Mutational analysis of an antibody Fv against an Azospirillum EfeO-type cupredoxin-like domain-containing protein

The target was the EfeO-type cupredoxin-like domain-containing protein from Azospirillum: MSAAASPTLAGDDPSFIIEFNDGTMSPQRLEVPADTRFELRLVNKGRTPAEFESLPLRKEKVLAPESESFMVIKGLDPGEYPFFDDFHPEAPPAVLVAK

The starting Fv, with each chain numbered sequentially, was: VH: DVQLQESGPSLVKPSQTLSLTCSVTGDSISSGAWSWIRKFPGNRLEYMGYVLTPAFAGYNPSLKSRISITRDTSKNQYYLDLNSVTTEDTATYYCANLQKGYWGQGTLVTVSA VL: DIVLTQSPATLSVTPGNSVSLSCRASQSIGKRLHWYQQKSHESPRLLIKYANFLLSGIPSRFSGSGSGTDFTLSINSVETEDFGMYFCQQRTPSSRTFGGGTKLEIK

A model of the two together, with the target as the first chain:
Amino acid sequence: MSAAASPTLAGDDPSFIIEFNDGTMSPQRLEVPADTRFELRLVNKGRTPAEFESLPLRKEKVLAPESESFMVIKGLDPGEYPFFDDFHPEAPPAVLVAK
Amino acid sequence: DVQLQESGPSLVKPSQTLSLTCSVTGDSISSGAWSWIRKFPGNRLEYMGYVLTPAFAGYNPSLKSRISITRDTSKNQYYLDLNSVTTEDTATYYCANLQKGYWGQGTLVTVSA
Amino acid sequence: DIVLTQSPATLSVTPGNSVSLSCRASQSIGKRLHWYQQKSHESPRLLIKYANFLLSGIPSRFSGSGSGTDFTLSINSVETEDFGMYFCQQRTPSSRTFGGGTKLEIK
């Protein structure tokens, strides 16, 4: 269980972290502010490729082993936005919760 | 707009290496999985493989002994090398990013003496 | 090794009618089934990913359904620009394969 993500003091956008590790994603539920632009930082700590794939967000990012990336998410309506790792299809999906 | 464009020879002799380049504009190849797919006469599509980093690529097992897919992020290009070709390698070759649904227009390569 | 079998091989339809195209996988692939359209002299275009997720810019007359081994692409009220080849594709960690295609043609 990872600590809840916190907004950074640098820049204007809150920042949140999702970690991938060879078929696990943490946290499984990530709370983000609704109607707010934010940065999502994606960290693959594993030795295999990973993917952030969210169909309702229409966002995907493939992550090389032991790499990081980010994406900017423009204001989300309140609700749940599932995501999954298509490189590890047996992994349970996770969810962004905008509120 | 993202565009993918294949380039290379249209005719290759048997036993030679087929080498193709995919030039990508409108997106960076430094992230994502960048693939090669070929279409044989008779409309059969075959996935060949992808490159993810200079140290990580995934290949179709049927081609693994003869295929190499590499990239050069400074040129925003990635490459296919297929060794020891035969006439059975005659196909239209496409570069693609399957996750995003981007495909090049395809280039016909004929393997003939 | 996952084989995708598409049927029928050819489907003739009058514009305005609705059609369904079948793709059957040799083993369960969950919802990891994608649909492409390829018109003459064009590259493939992704229509639907993960069985039923319609991409932006694709007309809403296209829809997909199914999971496991049996998948369907449906076109409600076929338009003249819809004629061409349709391919299904699966992507699992161990393999990525295409079906043999269905040709949609004018009746």
């Amino acid at each position: 269980m990872s600590a809840a993500a916190s907004p950074t003091l640098a820049g204007d956008d809150p920042s949140f972290i999702i970690e991938f590790n060879d078929g696990t994603m943490s946290p499984q539920r990530l709370e983000v502010p609704a109607d707010t632009r934010f940065e999502l930082r994606l960290v693959n700590k594993g030795r295999t490729p990973a993917e952030f794939e969210s169909l309702p967000l229409r966002k995907e990012k493939v992550l090389a082993p032991e790499s990081e990336s980010f994406m900017v998410i423009k204001g989300l309506d309140p609700g749940e936005y599932p995501f999954f790792d298509d490189f590890h299809p047996e992994a349970p999906p996770a969810v962004l919760v905008a509120k | 707009d993202v565009q993918l464009q294949e380039s290379g020879p249209s005719l290759v002799k048997p036993s030679q290496t087929l080498s193709l380049t995919c030039s990508v504009t409108g997106d960076s190849i430094s992230s994502g999985a960048w693939s090669w797919i070929r279409k044989f006469p008779g409309n059969r599509l075959e996935y060949m493989g992808y490159v993810l980093t200079p140290a990580f690529a995934g290949y179709n097992p049927s081609l693994k002994s003869r295929i190499s897919i590499t990239r050069d992020t400074s040129k925003n290009q990635y490459y296919l090398d297929l060794n020891s070709v035969t006439t059975e390698d005659t196909a239209t070759y496409y570069c693609a990013n399957l996750q995003k649904g981007y495909w090049g227009q395809g280039t016909l390569v004929t393997v003939s003496a | 090794d996952i084989v995708l079998t598409q049927s029928p091989a050819t489907l003739s339809v009058t514009p305005g009618n609705s059609v369904s195209l079948s793709c059957r996988a040799s083993q369960s692939i969950g919802k990891r089934l994608h649909w492409y359209q390829q018109k003459s002299h064009e590259s493939p275009r992704l229509l639907i990913k993960y069985a039923n997720f319609l991409l932006s810019g694709i007309p809403s007359r296209f829809s997909g359904s199914g999971s496991g081994t049996d998948f369907t692409l449906s076109i409600n009220s076929v338009e003249t620009e819809d004629f061409g080849m349709y391919f299904c594709q699966q992507r699992t960690p161990s393999s990525r394969t295409f079906g043999g295609g269905t040709k949609l043609e004018i009746k």

Binding was never measured, and all structures and outcomes described here are computational predictions.

1. Heavy-chain L52, which lay in CDR-H2 against target P49 and A64, was enlarged by the mutation L52F. Predicted binding was greatly reduced, and the starting design remained the parent. The variant could not be placed reliably on the target, so its contacts were unknown. A rigid aromatic ring may have been too bulky for the space beside these two small loop residues.

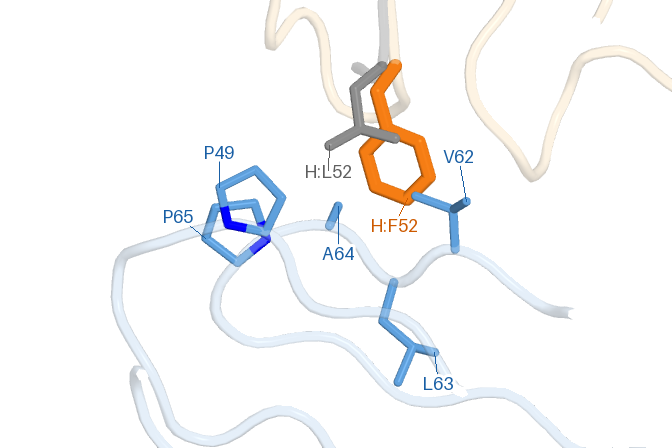
Heavy-chain L52F is overlaid on the parent's pose near target P49, V62, L63, A64 and P65, with the old side chain gray, the new one orange and the target blue. The close-ups each come from a single predicted structure, whose polar contacts are dashed; the discussion ignores those that don't recur across predictions.

2. Heavy-chain F56W was combined with light-chain I29V and L55E. Heavy-chain F56 had rested on target P49 and P65, whereas light-chain I29 had no persistent contact and light-chain L55 only grazed target R58. The variant was a better predicted binder and became the parent. The larger ring of W56 kept both prolines and also reached target T48, while neither light-chain position gained a contact. The benefit could not be assigned to any one of the three mutations.

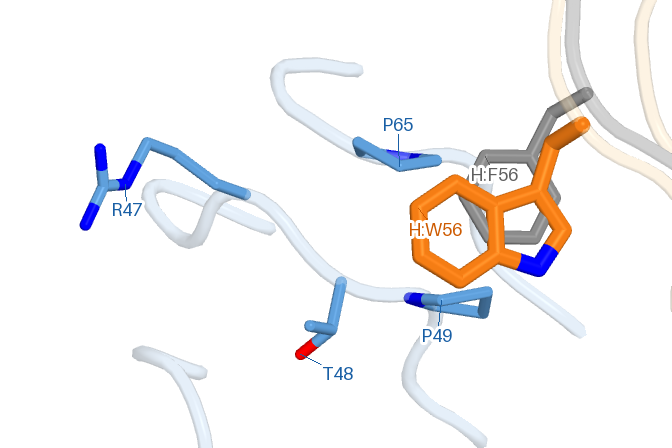
Heavy-chain F56W is shown with target R47, T48, P49 and P65.

3. In CDR-H3, heavy-chain K100Y replaced a lysine that formed a salt bridge with target E60. Predicted binding was essentially unchanged, and the parent was kept. The tyrosine only brushed E60, but light-chain K49 now paired with that glutamate, which may have compensated for the lost bridge.

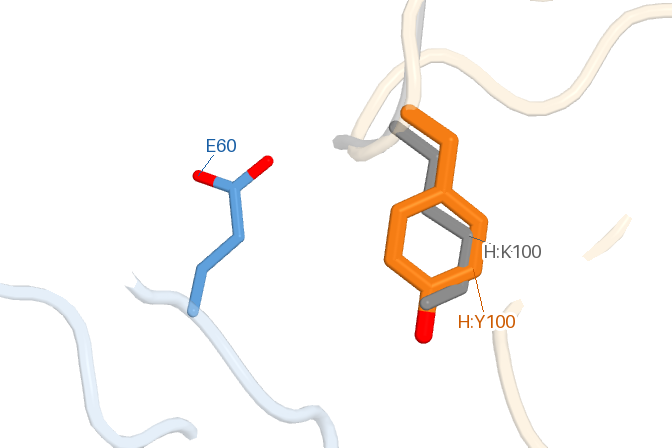
Heavy-chain K100Y is shown with target E60.

4. Heavy-chain A33L lengthened a CDR-H1 side chain that had scarcely reached target V62. The mutation was predicted to be advantageous and was carried forward. The leucine lay against both V62 and F87 of the target, although heavy-chain Q99 lost its contact with V62. Covering two hydrophobic side chains that alanine was too short to bury probably outweighed that loss.

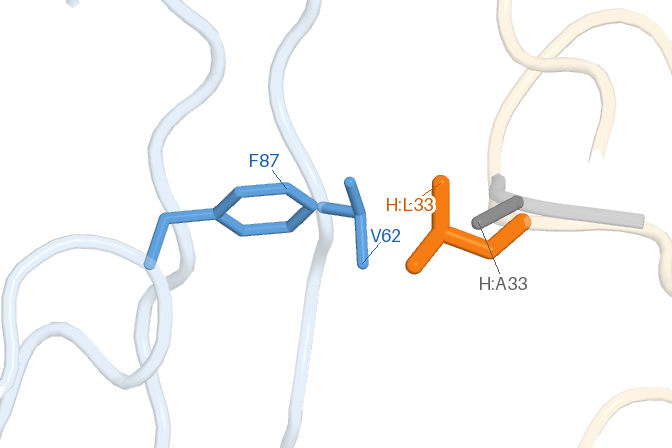
Heavy-chain A33L is shown with target V62 and F87.

5. Heavy-chain K100R was introduced with light-chain Y50K and P93L. In the parent, K100 paired with target E60, and P93 lay on target F87 and P89. Light-chain Y50 contacted target E53, L55, F84 and D86, with a hydrogen bond to D86. The variant was a much poorer predicted binder and was discarded. No reliable binding mode emerged. Removal of the extensively engaged tyrosine ring was a plausible cause, but the other two mutations could also have contributed.

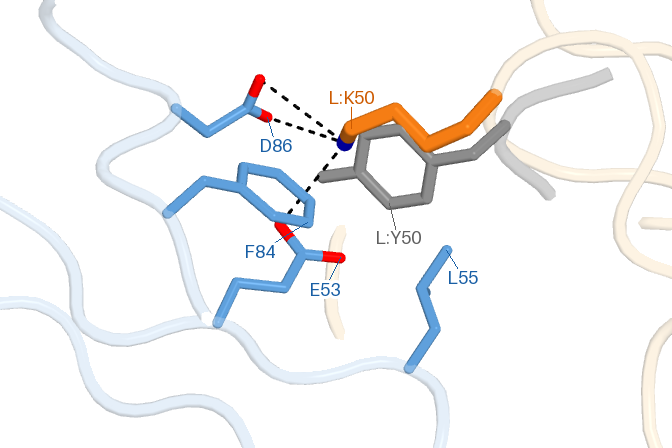
Light-chain Y50K is shown with target E53, L55, F84 and D86.

6. Light-chain R96, a CDR-L3 residue in marginal contact with target F87, was altered by R96W. The mutation was predicted to be tolerated without clear benefit, and it was not retained. The tryptophan found no lasting partner on the target, although heavy-chain L52 gained a contact with target V62. An aromatic side chain here apparently could not exploit the nearby phenylalanine.

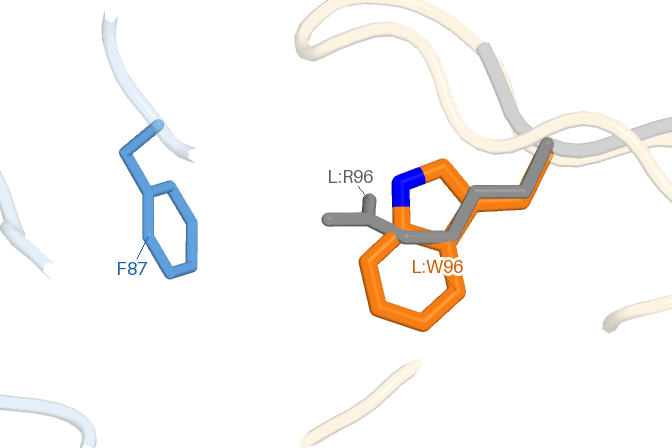
Light-chain R96W is shown with target F87.

7. Heavy-chain L52S was paired with light-chain S56I. The leucine had covered target P49 and A64, and the serine had formed a hydrogen bond with target R58. Together the mutations were predicted to destabilize the complex severely, and neither was kept. Heavy-chain S52 merely grazed target V62, and heavy-chain W56 lost its contact with target T48. Light-chain I56 lay against R58 but had no hydroxyl for the hydrogen bond. The cost could have come from lost nonpolar contact, the lost polar bond, or both.

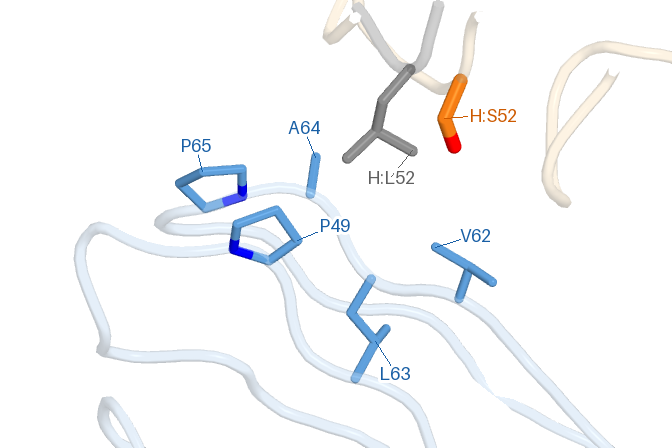
Heavy-chain L52S is shown with target P49, V62, L63, A64 and P65.

8. Heavy-chain W56F restored the original residue where tryptophan spanned target T48, P49 and P65. Predicted binding was about the same, and the parent retained W56. Phenylalanine gave up T48 but kept both prolines, suggesting that either ring covered them adequately. In this background the T48 contact seemed to add little, which cautioned against crediting tryptophan alone for the gain in variant 2.

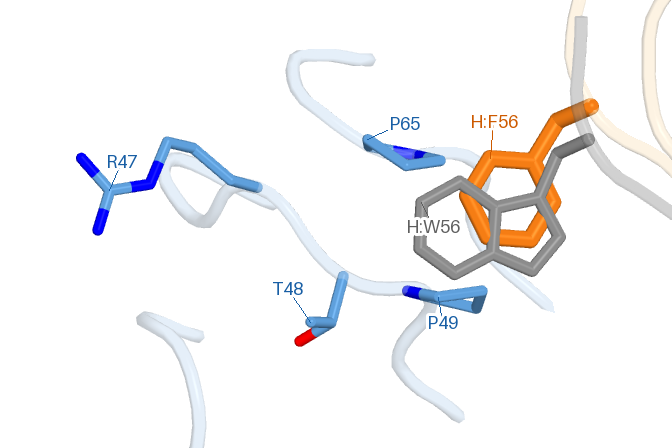
Heavy-chain W56F is shown with target R47, T48, P49 and P65.

9. Heavy-chain A55E placed a negative charge at a CDR-H2 position that had no persistent contact with the target. The mutation was predicted to be neutral and was not adopted. The glutamate likewise found no partner and probably remained in solvent. Heavy-chain L52 again picked up target V62, with no evident benefit.

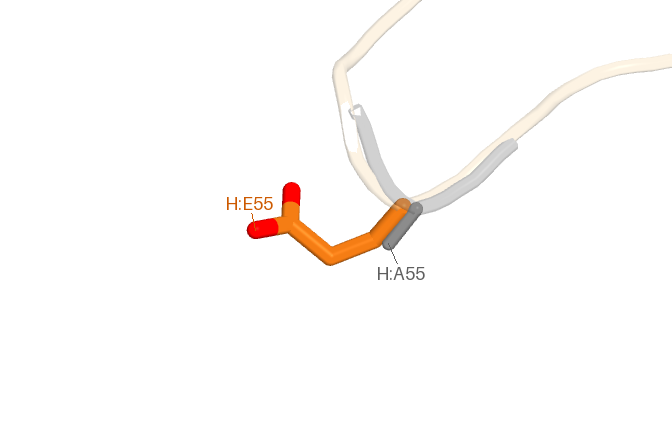
Heavy-chain A55E is shown with no target residue close enough to be drawn.

10. Heavy-chain S31E placed a negative charge in CDR-H1, where serine had made no lasting contact with the target. Predicted binding was improved, and the variant became the parent. The glutamate formed a salt bridge with target K61 and a hydrogen bond with target S69. Its greater length presumably brought a complementary charge within reach of these two strand residues.

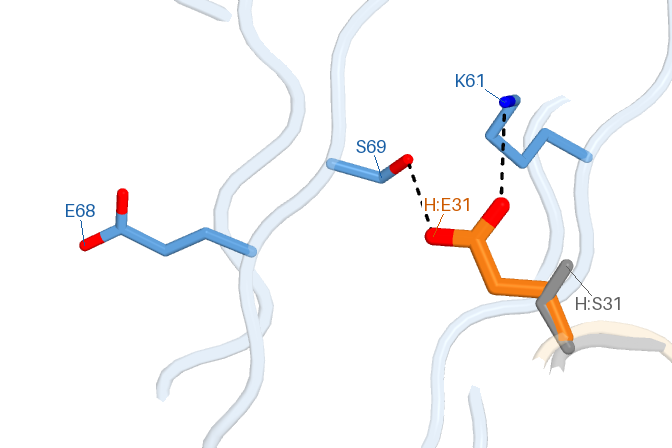
Heavy-chain S31E is shown with target K61, E68 and S69.

11. In CDR-L2, light-chain F53E replaced a ring that lay across target L55 and R58. The mutation was predicted to be highly damaging and was rejected. The glutamate made only glancing contact with either residue and formed no salt bridge with the arginine. Heavy-chain K100 also lost its bridge to target E60, light-chain K49 its contact with target L55, and light-chain S56 its hydrogen bond to target R58. The ring had probably buried the leucine and the aliphatic part of the arginine, helping to hold the surrounding interface in place.

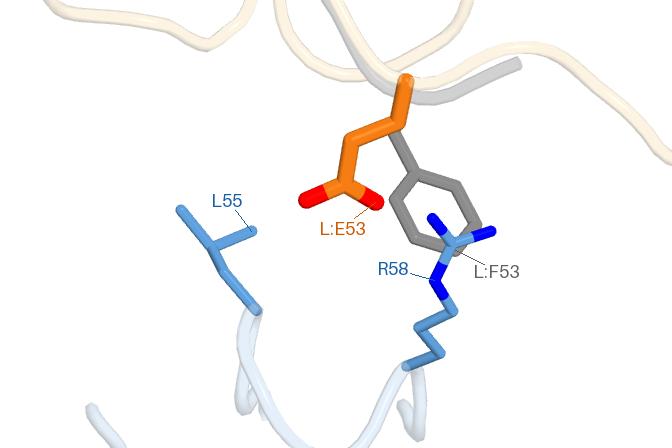
Light-chain F53E is shown with target L55 and R58, with the parent overlaid on the variant's pose.

12. Light-chain L54I altered a residue that engaged target R58 through a backbone hydrogen bond. The variant was a comparable predicted binder, and the parent was kept. The bond persisted with isoleucine, as might be expected of an interaction that did not involve this side chain.

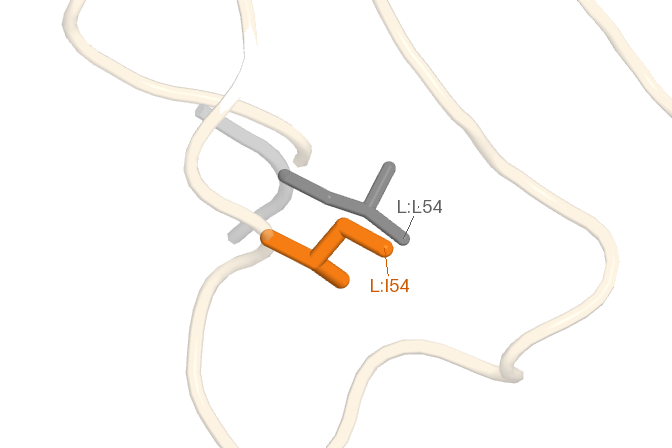
Light-chain L54I is shown with no target residue close enough to be drawn.

13. The heavy-chain mutations Y50E, L52E and K100R were made together. Y50 had lightly touched target F87, L52 had rested on target P49 and A64, and K100 had paired with target E60. Predicted binding was sharply reduced, and the variant was dropped. Its position on the target was too uncertain for contacts to be assigned. Two carboxylates facing a largely nonpolar surface would be costly to desolvate, a likely explanation, although no single mutation was isolated.

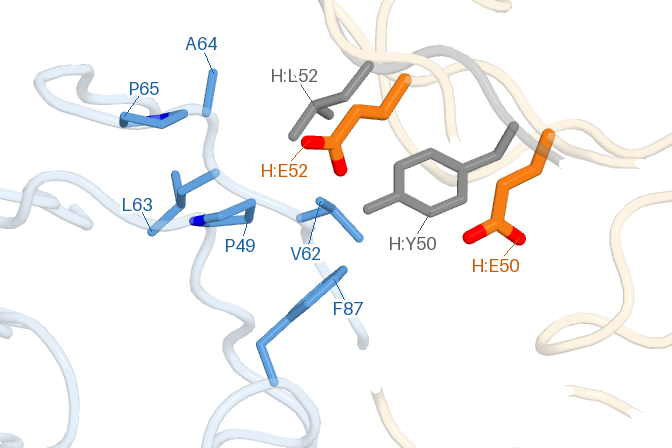
Heavy-chain L52E and Y50E are shown with target P49, V62, L63, A64, P65 and F87.

14. Heavy-chain L52I was combined with heavy-chain G101A. The leucine had contacted target P49 and A64, while the CDR-H3 glycine had no regular partner on the target. The pair was predicted to stabilize the complex, and both mutations passed into the parent. Isoleucine kept the same two contacts and alanine made none, so the contacts did not explain the gain. A closer fit of the β-branched side chain or a less flexible CDR-H3 could have contributed.

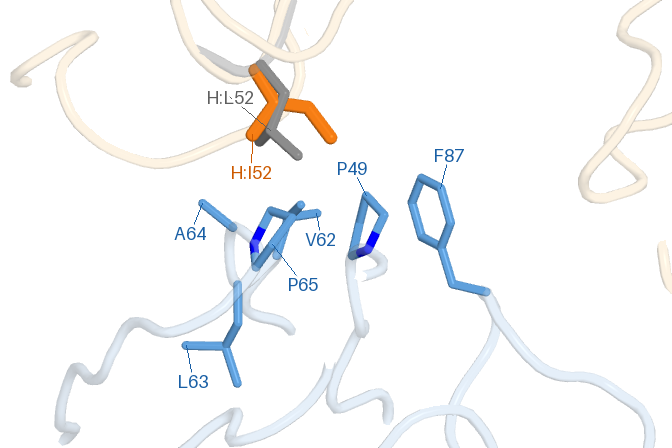
Heavy-chain L52I is shown with target P49, V62, L63, A64, P65 and F87.

15. Light-chain S56T added a methyl group to the serine that was hydrogen-bonded to target R58. Predicted binding was effectively unchanged, and serine was retained. Threonine preserved the bond, suggesting that either small hydroxyl-bearing residue suited the site.

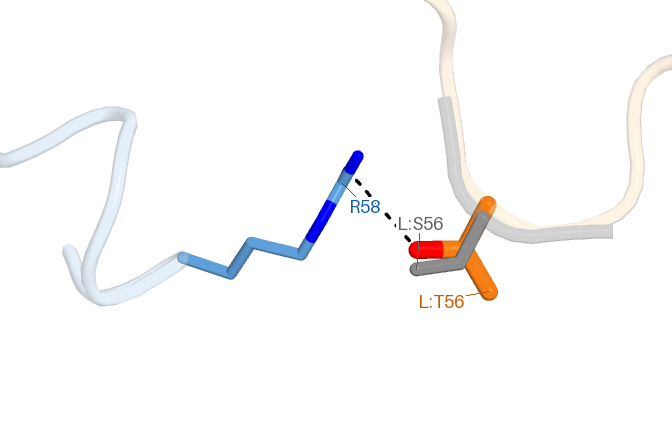
Light-chain S56T is shown with target R58.

16. Heavy-chain Y50S removed a ring that had only skimmed target F87. The variant was a poorer predicted binder, and the parent stood. Serine made no persistent contact, and heavy-chain W56 lost target T48, although light-chain R32 gained a hydrogen bond to the backbone of target D86. The tyrosine may have supported neighbouring binder residues more than its slight direct contact implied.

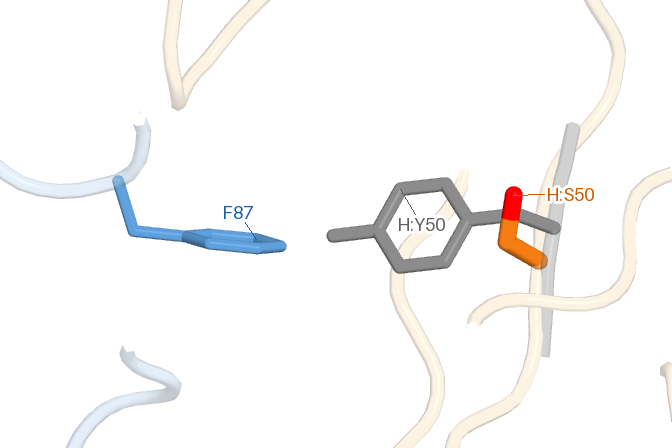
Heavy-chain Y50S is shown with target F87.

The best design overall was variant 14, a far better predicted binder than the starting Fv, with a confidently modelled interface. It carried heavy-chain S31E, A33L, L52I, F56W and G101A together with light-chain I29V and L55E, giving the sequence: VH: DVQLQESGPSLVKPSQTLSLTCSVTGDSISEGLWSWIRKFPGNRLEYMGYVITPAWAGYNPSLKSRISITRDTSKNQYYLDLNSVTTEDTATYYCANLQKAYWGQGTLVTVSA VL: DIVLTQSPATLSVTPGNSVSLSCRASQSVGKRLHWYQQKSHESPRLLIKYANFLESGIPSRFSGSGSGTDFTLSINSVETEDFGMYFCQQRTPSSRTFGGGTKLEIK

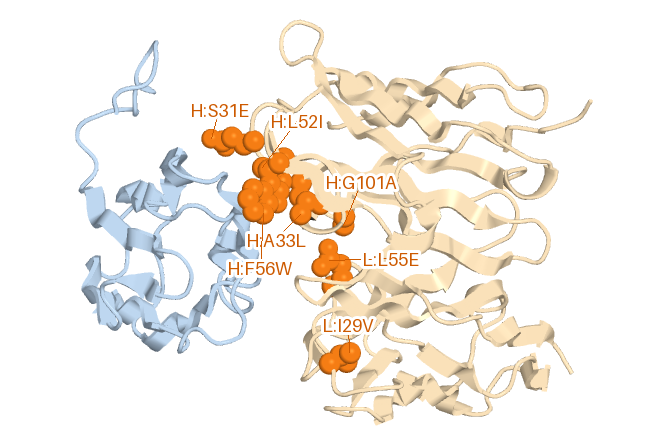
The final complex is shown with the target in pale blue, the binder in pale orange and the side chains that differ from the start as orange spheres.

Against this target, the predictions favored nonpolar side chains over its hydrophobic patches and complementary partners for the charges beside them. In the heavy chain, this meant leucine at 33 against target V62 and F87, isoleucine or leucine at 52 against target P49 and A64, and tryptophan or phenylalanine at 56 over target P49 and P65. Glutamate was favored at heavy-chain 31 for target K61 and S69, whereas the bridge from heavy-chain K100 to target E60 appeared replaceable.

In the light chain, the favored designs kept aromatic Y50 and F53 around target L55, a small hydroxyl-bearing residue at 56 for target R58, and P93 against target F87 and P89. Light-chain R32 paired with target D86 in the final model. The predictions argued against phenylalanine at heavy-chain 52, glutamate at light-chain 53 and shortening heavy-chain Y50 to serine. Polar or acidic residues at heavy-chain 52 and lysine at light-chain 50 were also disfavored, though less certainly, because they were tested only alongside other mutations.